# Side-chain substitutions in a minibinder against a bacterial anti-sigma factor antagonist

Target, a bacterial anti-sigma factor antagonist: MEITNDKVGSGVHLVKLSGALNARSAELAKQTFRDLASKGAKQLIVDLGGVPFIDSSGLAALVSGLKTFGGDAQNLRLAAPQSQAKLLFELTMFDRVFQIFDTVDEAKSSG

Starting minibinder, 69 residues: SDYTFEELFAMLDDALAPVIAYVARKMRISAAGEEDDPEEERRHRAIFLPALKRAKELIEEIAEYLRNQ

Structure prediction before any mutation:
Amino acid sequence: MEITNDKVGSGVHLVKLSGALNARSAELAKQTFRDLASKGAKQLIVDLGGVPFIDSSGLAALVSGLKTFGGDAQNLRLAAPQSQAKLLFELTMFDRVFQIFDTVDEAKSSG
Amino acid sequence: SDYTFEELFAMLDDALAPVIAYVARKMRISAAGEEDDPEEERRHRAIFLPALKRAKELIEEIAEYLRNQ
């Protein structure tokens, strides 16, 4: 799992995840979210376009990140889920917890 | 509503395991260009459907927890 982040607006960061989001990578993702929050990030866009597989530990990491950002779905948005994640999110109604967008550009422009 | 966030997520983790396994199985069969065996599909769906129902209930509780803090 590789994680990169870039500032894409005032207080807005794009976090790109690459590889499986599972028990091994979940802690790195949570640390990244906490680090960005401590440095003054107000909103994250999490790009899932590089994530072919998410398990329960991976879902936990995303929810932990949302809690870190105040529990408001506008403050941590999910973008570009691949087919496995998209199906899992649809089946479980994960959009009750997160705002989920088909593309990073949509996640950036949503209000 | 009487559970901590950590307790809710531990219960969700348990419910999600069969859901994730079912999704992985369906995607593997589809990627191979195969059709699912009806008897195996029925067996796996019998485990999947209750787990999915539970997972959706827990997702709703987590959403409610986050709104109330």

The site was largely helical and combined nonpolar target residues, including Leu59, Val63, Leu88 and Phe94, with polar ones such as Asp55, Ser56, Lys67 and Arg96. Binder helix 1 met the target's Asp55–Lys67 and Ser83–Leu88 stretches, while helix 2 lay mainly against Leu91–Val97.

All structures and binding outcomes here were computational predictions, and none came from an assay. Each step made one binder mutation in the incumbent, the best design up to that point.

## 1. Ile20Val

Predicted binding improved after Ile20Val, and the variant became the incumbent. On helix 1, isoleucine had contacted target Asp55, Ser56 and Leu88. Valine exchanged Ser56 for Phe53, and binder Asp13 gained a contact with target Ala60. The shorter branched side chain may have let the helix settle more comfortably.

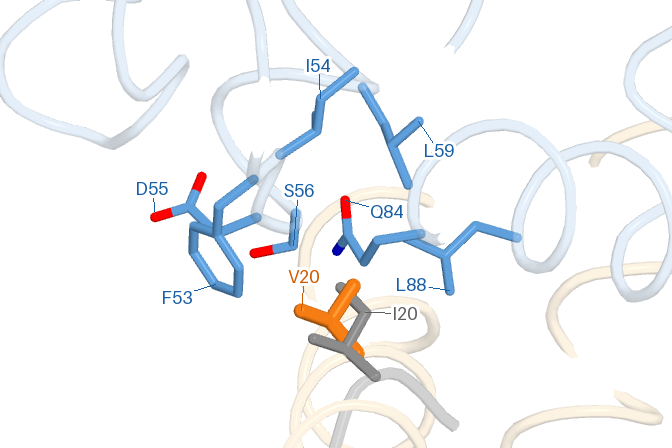
Ile20Val is shown with the old side chain in gray, the new one in orange and target residues, including Phe53, Asp55, Ser56 and Leu88, in blue. Only one of the repeated predictions is pictured each time, with dashes for its possible hydrogen bonds; a bond that most other predictions lack is treated as absent in the text.

## 2. Asp13Lys

For Asp13Lys, the computed verdict was better binding than the incumbent's, and the mutation was kept. Aspartate on helix 1 had formed a hydrogen bond with target Ser56, whereas lysine lay against Ser56, Ser57 and Ala60. Binder Leu16 also reached target Thr92. The broader packing plausibly outweighed the lost hydrogen bond.

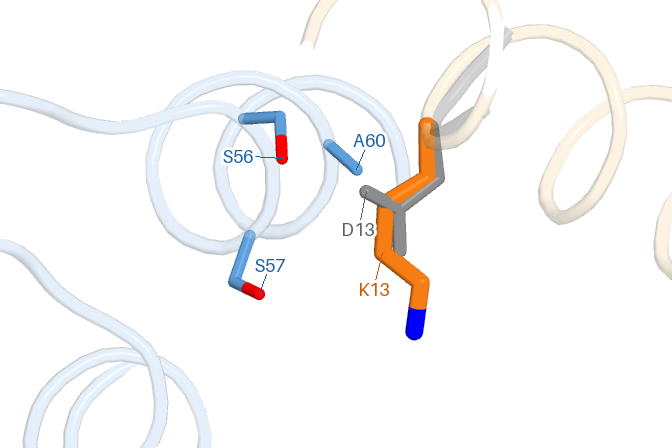
Asp13Lys is shown beside target Ser56, Ser57 and Ala60.

## 3. Lys56Gly

The predicted effect of Lys56Gly was far weaker binding, so the incumbent stood. Lysine on helix 2 had rested against target Thr92 and Met93, while glycine made no lasting contact. Binder Gln69 lost a hydrogen bond to the target's Gly70 backbone, although a like-charge approach between binder Arg67 and target Arg96 also disappeared. Lost packing and glycine's tendency to destabilize helices could both have contributed.

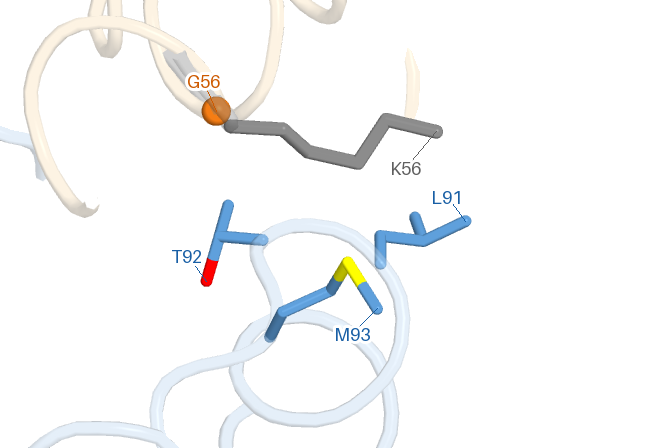
Lys56Gly is shown with target Leu91, Thr92 and Met93.

## 4. Lys56Arg

Modelled binding remained comparable after Lys56Arg, which was not adopted. Arginine preserved the contacts with target Thr92 and Met93 and added a hydrogen bond to the Leu91 backbone. Such a bond competes with water, which may explain why it brought no clear benefit.

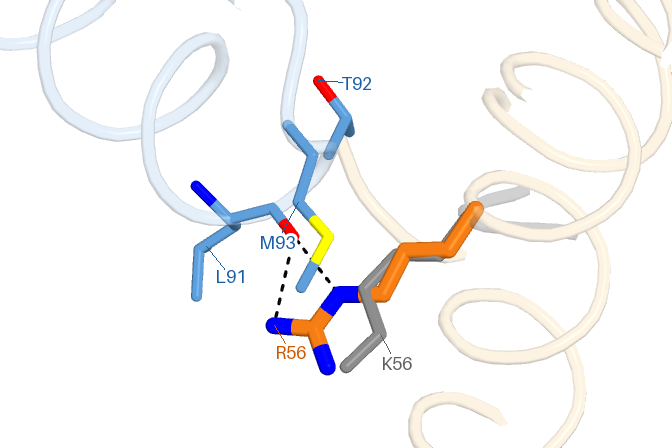
Lys56Arg is shown against target Leu91, Thr92 and Met93.

## 5. Ile59Phe

For Ile59Phe, the prediction was much weaker binding relative to the incumbent, and isoleucine stayed. This helix 2 residue had contacted target Phe94 and Arg96; phenylalanine met Phe94 and Val97. Elsewhere, binder Phe5, Leu16 and Ile62 lost contact with target Ser64, Thr92 and Val63, respectively. Losses on both helices suggested that the bulky ring shifted how the binder sat.

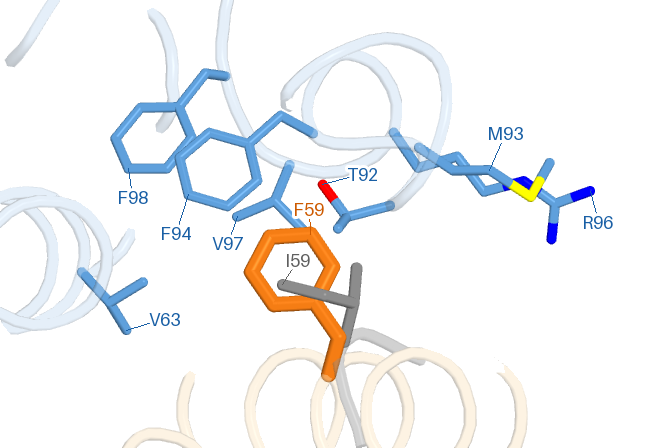
Ile59Phe is shown among target residues including Val63, Phe94, Arg96 and Val97.

## 6. Ala17Glu

Ala17Glu was expected to make binding neither stronger nor weaker and was set aside. Alanine on helix 1 had only grazed target Ser56. Glutamate made fuller contact with it, while binder Gln69 lost its hydrogen bond to the target's Gly70 backbone. These changes may have been minor or may have offset each other.

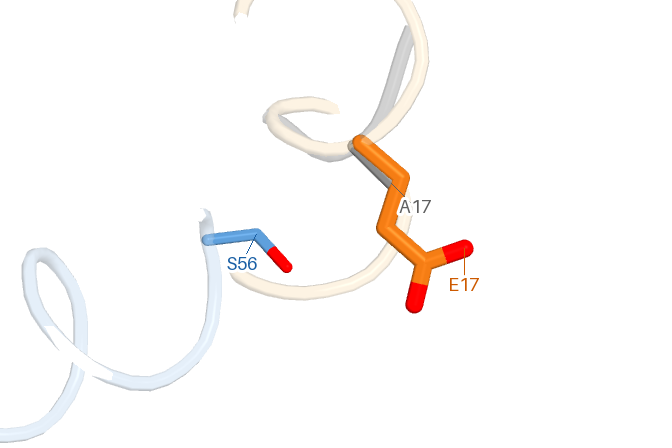
Ala17Glu is shown next to target Ser56.

## 7. Leu16Lys

Predicted binding deteriorated sharply after Leu16Lys, and the incumbent was retained. Leucine on helix 1 had sat against target Ser56, Leu59 and Thr92. The lysine variant could not be placed reliably, so its contacts were unknown. The cost of burying a charge against a partly nonpolar surface was a plausible cause.

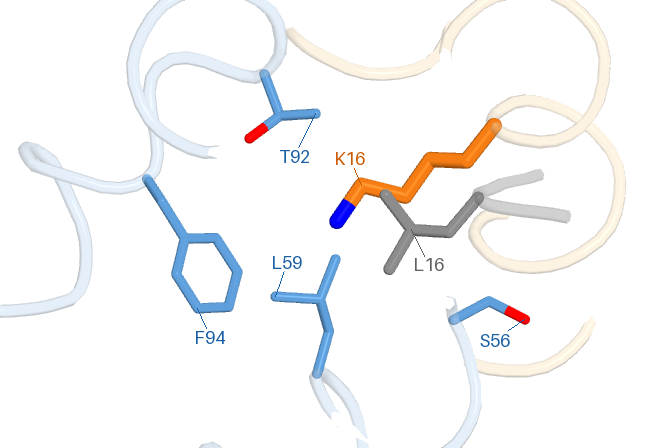
Leu16Lys is shown with target Ser56, Leu59, Thr92 and Phe94.

## 8. Phe9Val

For Phe9Val, computed binding was improved relative to the incumbent, which this variant replaced. Phenylalanine on helix 1 had contacted target Ala60 and Ser64, and valine kept only Ala60. Binder Glu6 gained a salt bridge with target Lys67, and binder Ile59 reached target Val97. Binder Tyr65 lost its packing against target Lys67, and binder Gln69 its bond to target Gly70. The smaller side chain may have allowed a more favorable seating overall.

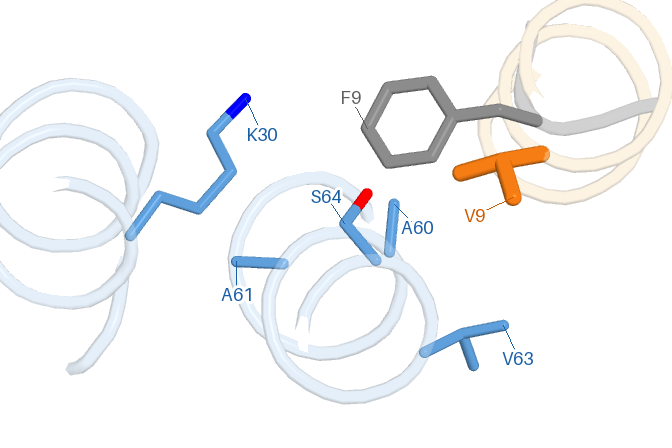
Phe9Val is shown near target residues including Ala60, Val63 and Ser64.

## 9. Leu12Ile

The expected effect of Leu12Ile was no clear change in binding, so leucine remained. On helix 1, leucine had touched target Val63, whereas isoleucine had no consistent partner. Binder Val9 gained a contact with target Ser64, possibly compensating.

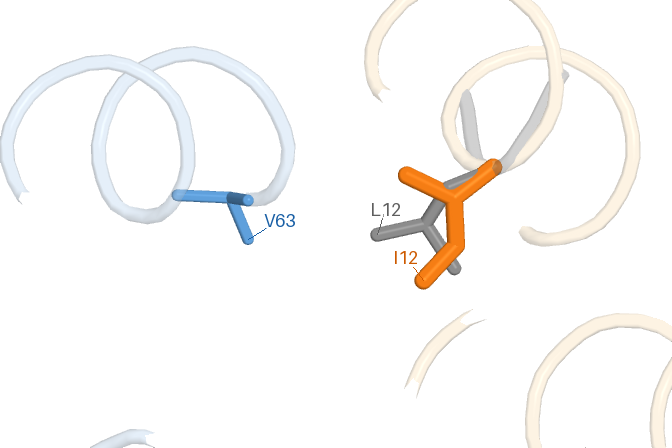
Leu12Ile is shown beside target Val63.

## 10. Ala24Thr

Modelled binding stayed comparable after Ala24Thr, which was not carried forward. Alanine on helix 1 had made no persistent contact, and threonine only brushed target Phe53 and Gln84. Binder Met27 picked up target Ser83. Position 24 appeared too peripheral for this small addition to matter.

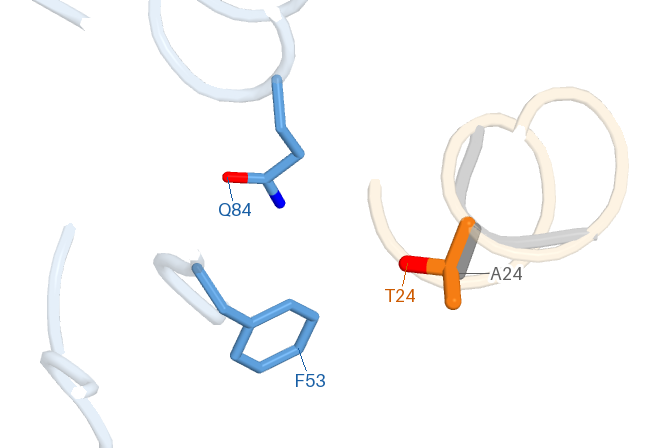
Ala24Thr is shown with target Phe53 and Gln84.

## 11. Tyr65Val

For Tyr65Val, the prediction was essentially unchanged binding, and the incumbent stood. Tyrosine on helix 2 had only a glancing contact with target Lys67, and valine did not engage the target. The ring therefore seemed to contribute little in this background.

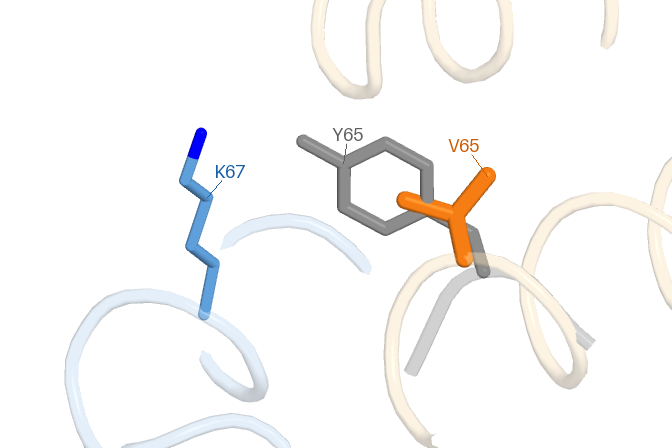
Tyr65Val is shown near target Lys67.

## 12. Met27Ser

Met27Ser was predicted neither to strengthen nor to weaken binding and was not kept. Methionine on helix 1 had lain against target Gln84, a contact the short serine did not maintain. That contact with a polar residue was apparently dispensable.

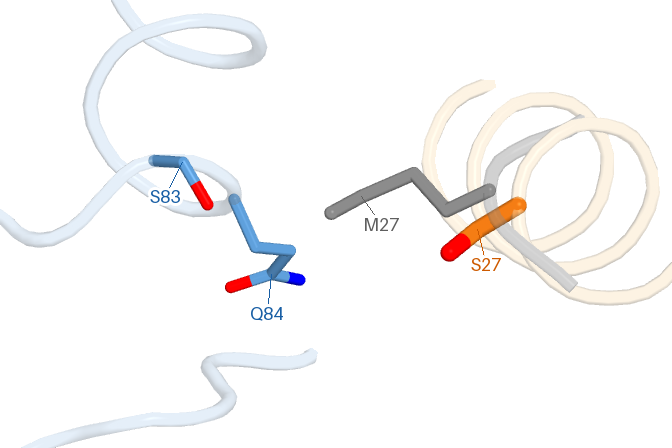
Met27Ser is shown alongside target Ser83 and Gln84.

## 13. Val20Thr

Computed binding remained similar after Val20Thr, so valine stayed. Threonine, close to valine in shape, held target Asp55 and Leu88 but lost Phe53. This suggested that compact size, more than the Phe53 contact, underlay the gain in step 1.

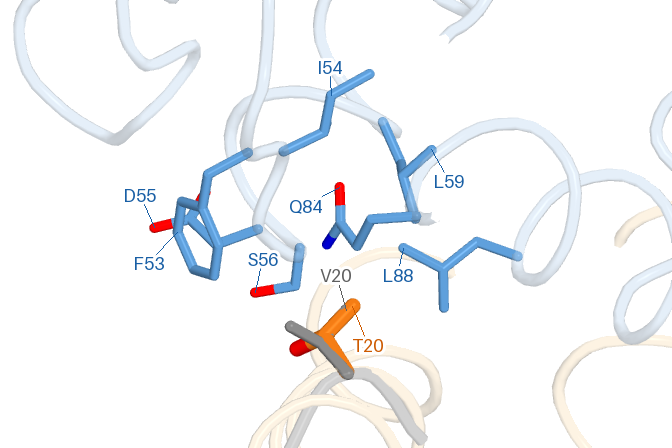
Val20Thr is shown among target residues including Phe53, Asp55 and Leu88.

## 14. Ala17Tyr

For Ala17Tyr, modelled binding was about level with the incumbent's, and alanine was retained. Despite its size, tyrosine only skimmed target Ser56, as alanine had. Together with step 6, this pointed to a tolerant position at the interface edge.

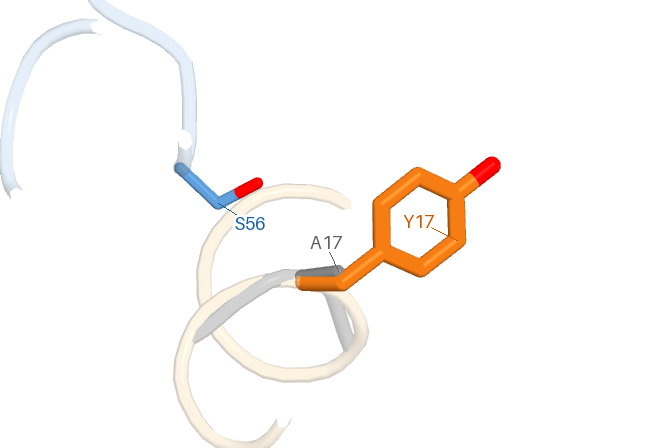
Ala17Tyr is shown beside target Ser56.

## 15. Lys56Met

The expected effect of Lys56Met was binding of about the same strength, and the incumbent stood. Uncharged methionine reproduced lysine's contacts with target Thr92 and Met93, implying that a long side chain mattered more here than a positive charge.

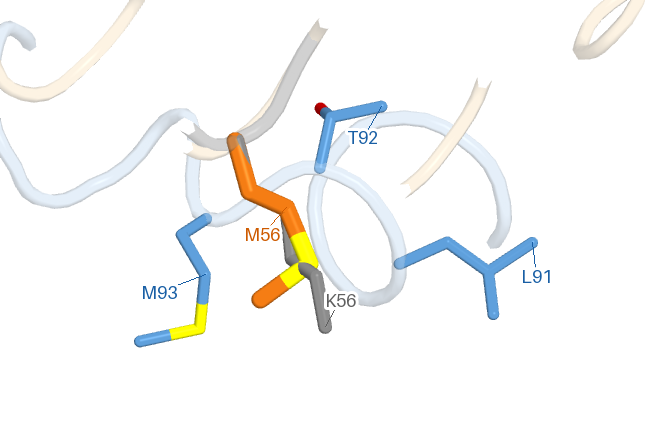
Lys56Met is shown with target Leu91, Thr92 and Met93.

## 16. Lys56Arg

Predicted binding again remained comparable after Lys56Arg, now made in the Val9 background, and lysine stayed. As in step 4, arginine kept target Thr92 and Met93 and formed a hydrogen bond to the Leu91 backbone without evident advantage.

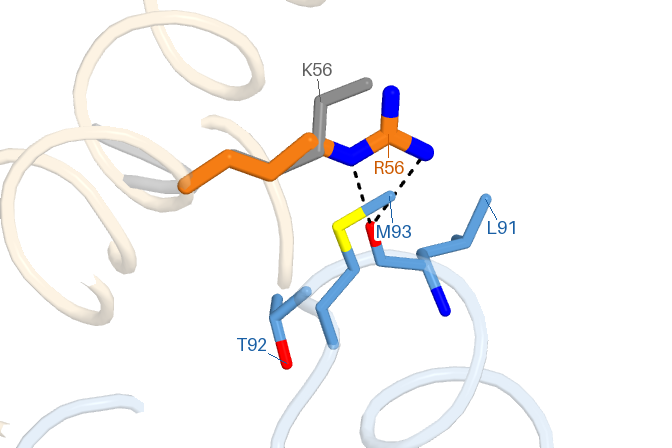
Lys56Arg is shown next to target Leu91, Thr92 and Met93.

## The best design and the target's preferences

The top-ranked variant carried Phe9Val, Asp13Lys and Ile20Val. Its predicted binding was far better than that of the starting design, and its interface was modelled with confidence.

Final sequence: SDYTFEELVAMLKDALAPVVAYVARKMRISAAGEEDDPEEERRHRAIFLPALKRAKELIEEIAEYLRNQ

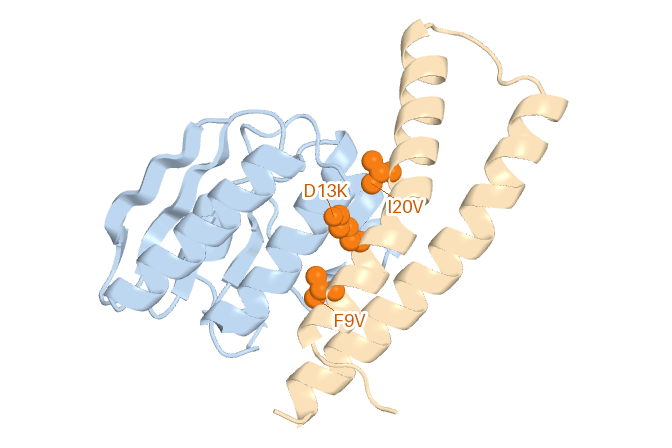
The whole final complex is shown with the target in pale blue, the binder in pale orange and the side chains changed by Phe9Val, Asp13Lys and Ile20Val as orange spheres.

Three binder positions appeared to carry the interface. The predictions favored nonpolar leucine at 16 against target Leu59 and Thr92, isoleucine at 59 against target Phe94, Arg96 and Val97, and a long side chain at 56 across target Thr92 and Met93, where lysine, arginine and methionine served similarly. Other contacts, including salt bridges from binder Glu6 and Glu60 to target Lys67 and Arg96, respectively, were not probed by mutation.

Along binder helix 1, the predictions favored valine over phenylalanine at 9, lysine over aspartate at 13, and compact valine or threonine at 20. Binder positions 12, 17, 24, 27 and 65 tolerated the substitutions tried. The changes to avoid, on this computed evidence, were a charged lysine at 16, glycine at 56 and a bulky phenylalanine ring at 59.